# A nanobody against 2-amino-4-hydroxy-6-hydroxymethyldihydropteridine pyrophosphokinase

This site mixes acids, arginines and nonpolar patches across helices, strands and loops. A binder has to cover the nonpolar surface while compensating the charged groups it takes out of water. The target is 2-amino-4-hydroxy-6-hydroxymethyldihydropteridine pyrophosphokinase from Nevskiales, an enzyme of folate synthesis, and the binder is a nanobody (VHH).

Target sequence: MPLAYIGLGANLGQPAEQVLQAIAGLAACGQVLAQSPLYRTAPLGEPGQPDYCNAACLIDTALSPQQLMQGLLDLERAAGRVRDGRRWAARRLDLDLLHYQGISLDTPELQLPHPQIGRRNFVLVPLADVAPDLEIPGVGRVGDAARAIGRDGLRTW

Starting nanobody: QVQLVESGGGLVQPGGSLRLSCAASGSTYKIKEMGWYRQAPGEQRESVASMNDIGDAYYADSVKGRFTISRDNAKNTVALQMNSLKPEDTAVYYCHAIDSELNERTDYWGQGTQVTVSS

Backbone model:
């Protein structure tokens, strides 16, 4: 069965608990083969946003890339959002499909590998924990890229 | 990238109704919120209504009870039913969407559709 690489992030409520619950929920999408440590990440953009908890998972799945993406969306929706009336409030949980074994897609609807993998240490560093030898076009070997990008703004949770 | 296309604007008399529609295309799988802003000449753009992907809706006080937002997640569309229209509702209405992935949110905007309520 194909391997898939999932990025996780949350910054509202209890972010570490939300990420751990999401990892457990990935059992609906496949078998979790590995998970990274949890990382505390400084937020992008707006000052005053809480720190993120980020992690990565490696799963073994029978779902197609599109079915897996729908499964991730279903898990996000089940976790819900903080209801406070703010239109741009930080999301409770993001589950991002980073890469899918044997599949490269570059369509308006879906890009795999995710085009931002090589640009974010809170993506690369956890990904290297679960798949250091993975080769990603435009990124190279994930373990090497994670070392090169460094750990600014990133700490173990 | 996400593209947003609005339709349904036009000219109506006070007390009339219009239904705006907006369709999203492109990388739509991570759209978390869709909604509507409006801008009258010389005014700042203001939020009118929005709906997240689990059905929670927000309305500006000036439109509560008169406007209803609805969203079809499968079709990536959002609609605004505007009843009991007033001249003060005259504006360009913009479809708006937010996606969120990899710790980053992105805002998308349509080109706008004119709504004119003649006195």
């Amino acid at each position: 069965m194909p391997l898939a690489y999932i990025g996780l992030g949350a910054n509202l409520g209890q972010p570490a608990e939300q990420v751990l619950q999401a990892i457990a929920g990935l059992a609906a999408c496949g078998q979790v083969l590995a998970q990274s440590p949890l990382y505390r990440t400084a937020p992008l953009g707006e000052p005053g946003q809480p720190d993120y908890c980020n992690a990565a998972c490696l799963i073994d799945t029978a779902l197609s890339p599109q079915q897996l993406m729908q499964g991730l969306l279903d898990l996000e929706r089940a976790a819900g959002r903080v209801r406070d009336g703010r239109r741009w409030a930080a999301r409770r949980l993001d589950l991002d499909l980073l890469h899918y074994q044997g599949i490269s897609l570059d369509t308006p609807e879906l890009q795999l590998p995710h085009p931002q993998i090589g640009r974010r240490n809170f993506v690369l560093v956890p990904l290297a924990d679960v798949a250091p030898d993975l080769e990603i076009p435009g990124v190279g070997r994930v373990g090497d890229a994670a070392r090169a990008i460094g750990r600014d703004g990133l700490r173990t949770w | 990238q996400v593209q947003l296309v609005e339709s349904g604007g036009g000219l109506v008399q006070p007390g009339g109704s219009l239904r705006l529609s907006c369709a999203a295309s492109g990388s739509t799988y991570k759209i978390k919120e869709m909604g509507w802003y409006r801008q009258a000449p010389g005014e700042q753009r203001e939020s009118v209504a929005s709906m997240n992907d689990i059905g929670d809706a927000y309305y500006a006080d000036s439109v509560k009870g008169r406007f209803t937002i609805s969203r079809d997640n499968a079709k990536n569309t959002v609609a605004l039913q505007m009843n009991s229209l007033k001249p003060e509702d005259t504006a360009v209405y913009y479809c708006h969407a937010i996606d969120s992935e990899l710790n980053e949110r992105t805002d998308y905007w349509g080109q706008g559709t004119q709504v004119t309520v003649s006195s």

All structures and effects here come from computational assessment of the interface, not from experiment. Numbering is sequential along each chain and follows no antibody scheme. Each step mutates the parent sequence, meaning the best design so far, and is compared with it.

## CDR1 and CDR3 around target D96

Step 1 changes K to R at position 30 in CDR1. The lysine forms salt bridges with target E76 and D96 and a hydrogen bond to the backbone of target L95. The mutation is predicted to impair binding, so K30 stays. Arginine keeps the salt bridges but loses the L95 bond, and binder S27 loses its backbone pairing with target P108, although binder K32 and I54 gain contacts. Charge alone seems insufficient, perhaps because lysine's compact amine fits where a flat guanidinium cannot.

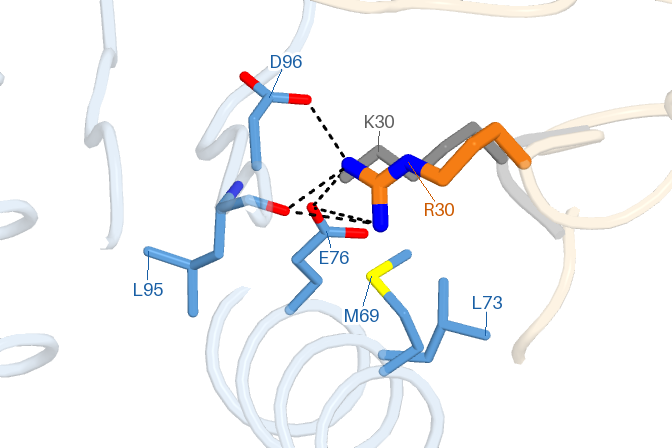
K to R at position 30, with the old side chain gray, the new one orange, and target residues including E76, L95 and D96 blue. These views use one predicted model apiece and draw its polar contacts as dashes; only those that persist from model to model count as bonds in the text.

Step 2 combines S to K at position 27 with L to Y at position 102 in CDR3. S27 hydrogen-bonds to the backbone of target P108. L102 lies against target D96, H114, Q116 and V123, and its backbone bonds to D96 and R120. The pair is predicted to impair binding greatly and is dropped. K27 only grazes target P108 and Q111, while Y102 reaches target G7, L98 and F122. The nanobody shifts, and its D53 loses a salt bridge to target R77. The bulkier ring may force the shift, but the effects of the mutations cannot be separated.

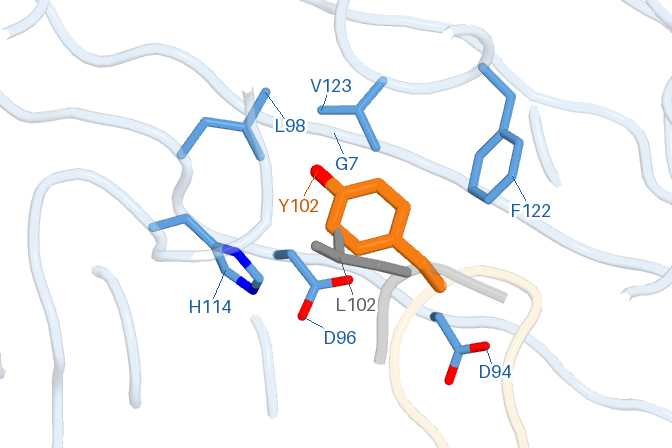
L to Y at position 102, among target residues including D96, L98, H114, F122 and V123.

## CDR2 and target R77

Step 3 changes D to S at position 53, where the aspartate rests against target R77 and pairs with its charge. This is predicted to impair binding, and the parent sequence stands. Serine hardly reaches R77, and binder S27 loses its bonds to target P108. A new salt bridge from binder K32 to target D94 apparently does not make up for these losses.

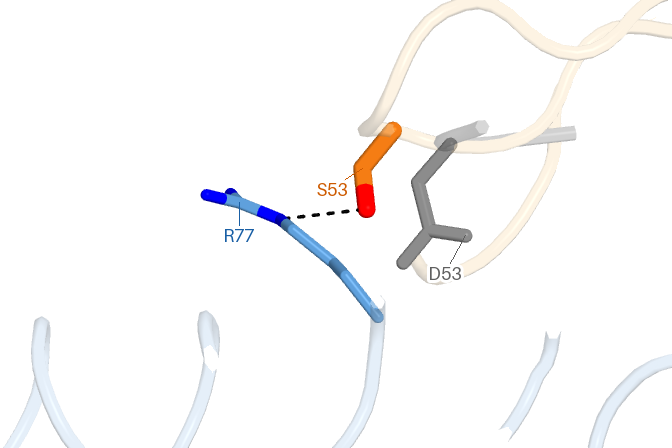
D to S at position 53, beside target R77.

Step 4 replaces the same partner of target R77, changing D to A at position 53. Alanine is also predicted to impair binding and is not kept. It makes little contact with R77, and the backbone pairing of binder S27 goes, despite gains elsewhere with target D94 and W88. Both results suggest that the negative charge matters here.

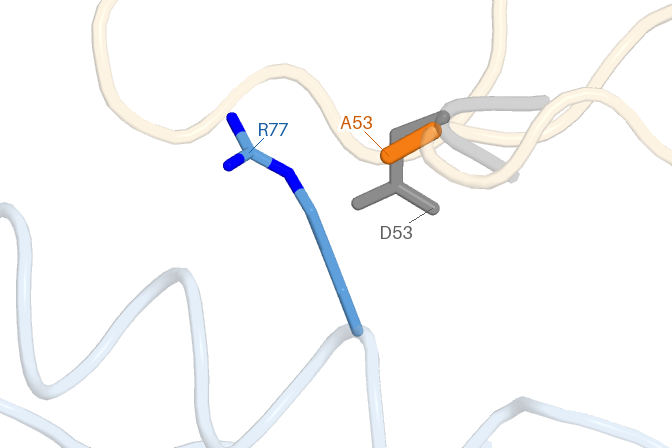
D to A at position 53, beside target R77.

## CDR3 against the strands and loops

Step 5 changes N to Q at position 103. The asparagine sits against target Y52 and F122 and hydrogen-bonds to target N54. The longer amide is predicted to impair binding, so N103 remains. Glutamine has the same partners, which leaves the result unexplained by contacts, though its extra flexibility may carry a cost.

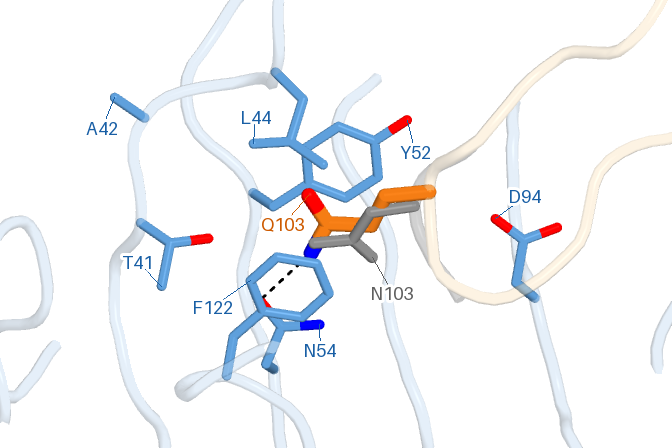
N to Q at position 103, with target residues including Y52, N54 and F122.

Step 6 changes L to H at position 102, replacing the leucine that lies against target D96, H114, Q116 and V123. It is predicted to impair binding severely and is discarded. The model yields no reliable binding arrangement, so new contacts cannot be assigned. A polar ring may be a poor substitute for a branched hydrocarbon here.

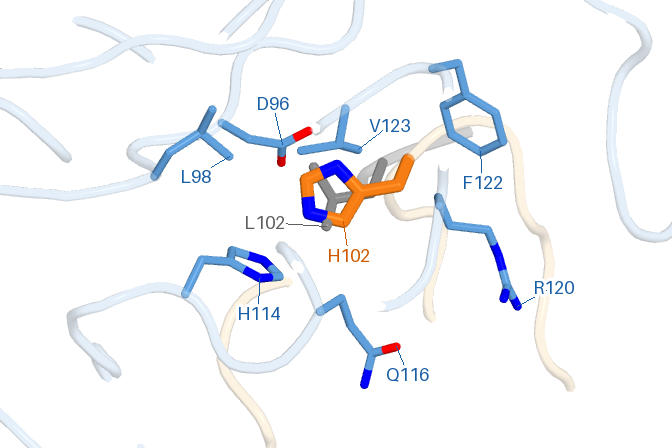
L to H at position 102, with target residues including D96, H114, Q116 and V123.

Step 7 changes S to H at position 100, where the serine hydrogen-bonds to target D94. The mutation is predicted to improve binding and enters the parent sequence. Histidine still bonds to D94, adds a hydrogen bond to target Y52, and rests against Y52 and R92. Binder I54 and N73 also gain contact with target G80 and R77, respectively. The ring probably helps by covering more surface while still serving polar partners.

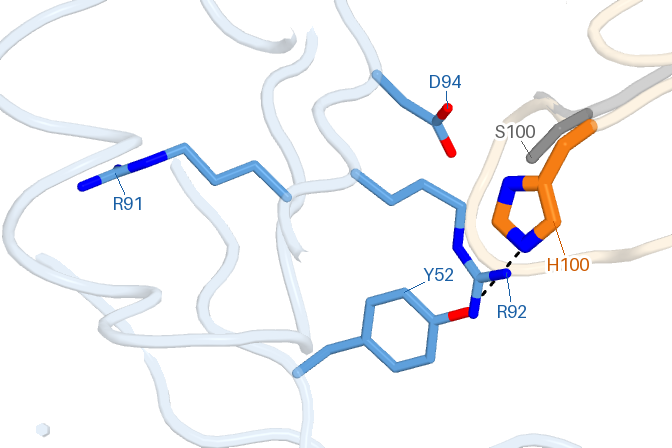
S to H at position 100, with target Y52, R91, R92 and D94.

Step 8 changes L to S at position 102. In the new parent sequence, the leucine contacts target D96, H114 and Q116, with a backbone bond to D96. Serine is predicted to impair binding greatly, and L102 stays. The hydroxyl adds a bond to D96, but close packing survives only with Q116, and the nanobody moves. The added bond apparently cannot replace leucine's nonpolar bulk and shape.

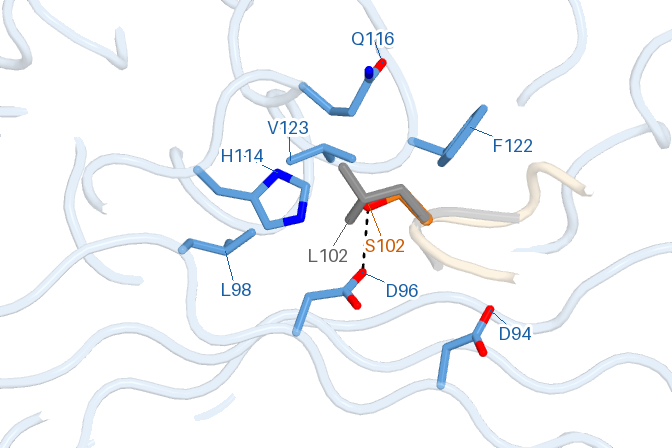
L to S at position 102, with target residues including D96, H114 and Q116.

## The base of CDR3 and the helix-facing side of CDR2

Step 9 changes R to K at position 105, where the arginine only brushes target E46. Predicted binding is essentially unchanged, and the parent sequence keeps R105. Lysine is just as loosely engaged with E46, which may be why swapping these positive side chains matters little.

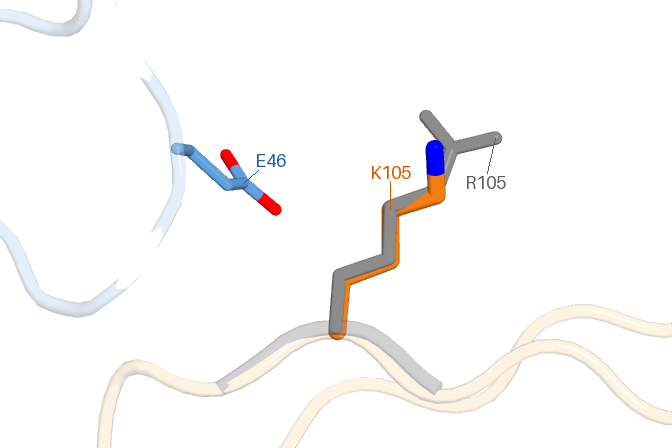
R to K at position 105, near target E46.

Step 10 changes D to M at position 53, the salt-bridge partner of target R77. This is predicted to impair binding sharply and is set aside. Methionine lies against target E76 and R77, but the nanobody shifts and the contacts gained by its I54 and N73 disappear. As with serine and alanine, the missing carboxylate is a likely cause, and the added length may deepen the loss.

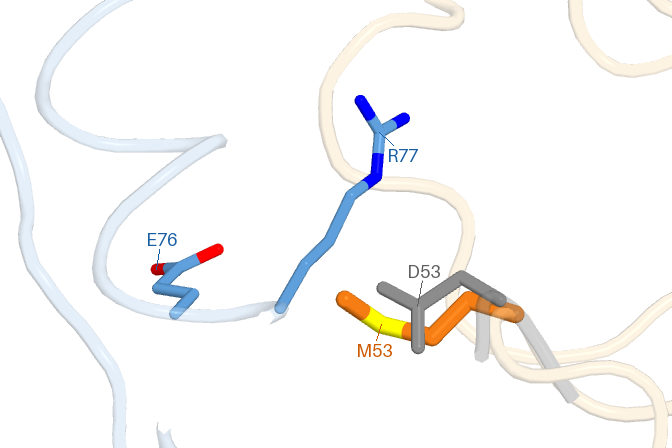
D to M at position 53, with target E76 and R77.

Step 11 changes D to F at position 99, which has no persistent contact with the target. Phenylalanine is predicted to improve binding and is carried forward. It makes no lasting contact either, but binder Y29 now meets target L73, binder K30 meets target M69, and binder N52 meets target W88. The benefit is presumably indirect, through a change in loop shape or the removal of a negative charge.

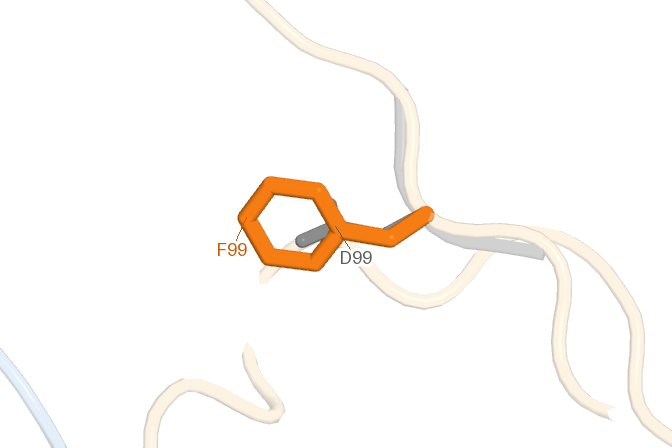
D to F at position 99, with no target residue near enough to be drawn.

Step 12 changes R to W at position 105, still only in glancing contact with target E46. The mutation is predicted to impair binding and is not adopted. Tryptophan merely skims target Q49 and Y52. Binder L102 gains contact with target V123, but binder K30 and H100 lose their packing with target M69 and R92, and binder D56 loses a salt bridge to target R83. The large ring may unsettle the interface while adding little of its own.

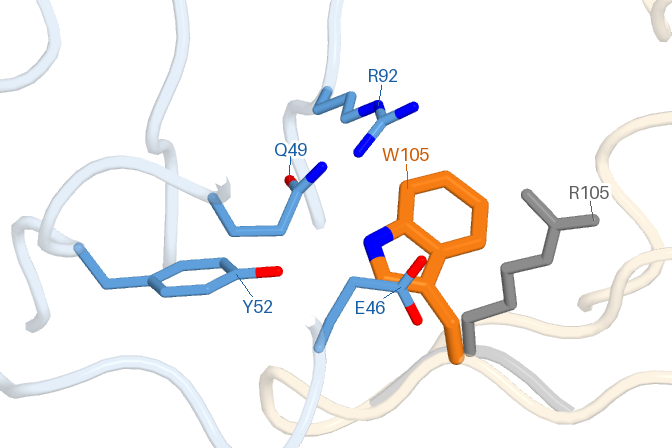
R to W at position 105, with target E46, Q49, Y52 and R92.

## CDR1 at target M69 and L73

Step 13 combines T to V at position 28 with Y to L at position 29. T28 has no regular target partner, while Y29 rests on target M69, L73 and E109. Together the mutations are predicted to improve binding, and both join the parent sequence. V28 remains unengaged and L29 has the tyrosine's partners, so contacts do not explain the gain. Leucine may suit the nonpolar helical patch, but neither mutation can be credited alone.

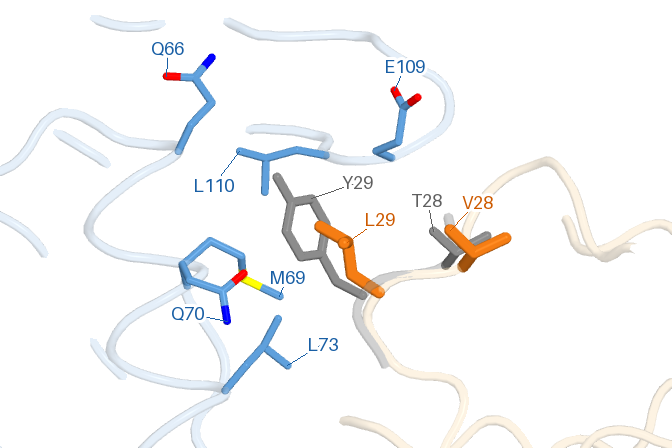
T to V at position 28 and Y to L at position 29, with target residues including M69, L73 and E109.

## Central CDR3 and the edge of CDR2

Step 14 changes H to I at position 100. The histidine hydrogen-bonds to target Y52 and D94 and lies against Y52 and R92. Isoleucine is predicted to impair binding, so H100 stays. Of those partners only R92 remains, although binder L102 and N103 gain contacts with target V123 and T41. Bulk without hydrogen bonding seems inadequate here.

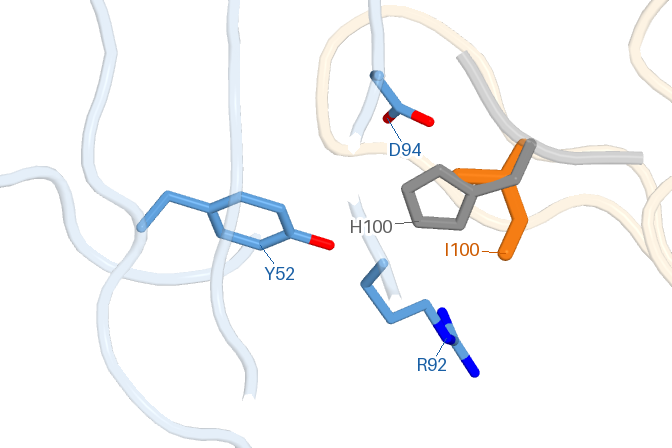
H to I at position 100, with target Y52, R92 and D94.

Step 15 pairs H to V at position 100 with L to F at position 102. The histidine engages target Y52, R92 and D94, and the leucine target D96, H114 and Q116. The combination is predicted to impair binding and is dropped. V100 touches only R92, whereas F102 keeps leucine's partners and adds target L98 and V123. Losing histidine's hydrogen bonds could account for the result, so phenylalanine's own effect is unknown.

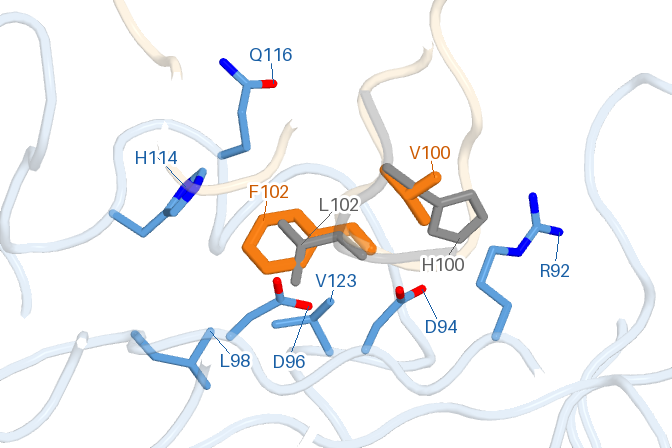
H to V at position 100 and L to F at position 102, with target residues including R92, D94, D96, L98 and H114.

Step 16 changes Y to R at position 58, a CDR2 residue with no sustained target contact. Predicted binding stays about the same, and Y58 is retained. Arginine finds no stable partner either, consistent with a position outside the working interface.

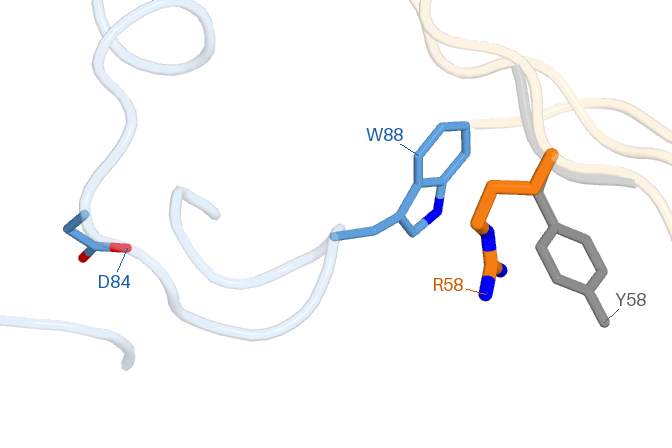
Y to R at position 58, with target D84 and W88.

## The interface as a whole

The best design is the parent sequence formed in step 13. It carries T to V at position 28, Y to L at position 29, D to F at position 99 and S to H at position 100. Together these are predicted to improve binding greatly over the start, and the interface is modelled with confidence.

Final nanobody: QVQLVESGGGLVQPGGSLRLSCAASGSVLKIKEMGWYRQAPGEQRESVASMNDIGDAYYADSVKGRFTISRDNAKNTVALQMNSLKPEDTAVYYCHAIFHELNERTDYWGQGTQVTVSS

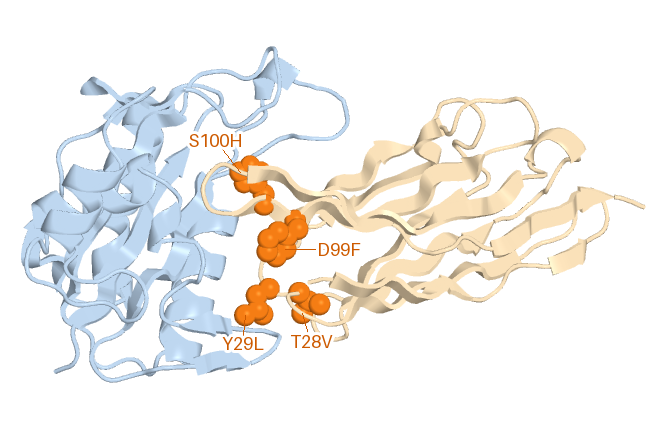
The final complex, with the target pale blue, the binder pale orange and side chains that differ from the start as orange spheres.

In CDR3, the predictions favor a hydrogen-bonding ring, H100, against target Y52, R92 and D94, and a branched nonpolar side chain, L102, against target D96, H114 and Q116. They also favor the short amide of N103 beside target N54. Elsewhere they prefer lysine at binder position 30 for target E76, L95 and D96, and aspartate at position 53 for target R77. Nonpolar residues are favored at binder positions 28 and 29 as a pair, and phenylalanine at 99, apparently indirectly.

Binder S27 bonds to target P108 but is never mutated alone. Binder K32, E101 and E104 engage target E76, H114 and R120, respectively, and remain untested, with E101 also close to the like charge of target D96.

The predictions argue against neutralizing binder position 53, placing serine or histidine at 102, using purely aliphatic side chains at 100, lengthening 30 or 103, and putting tryptophan at 105. Lysine at 105 and arginine at 58 appear tolerated, with no expected gain in binding.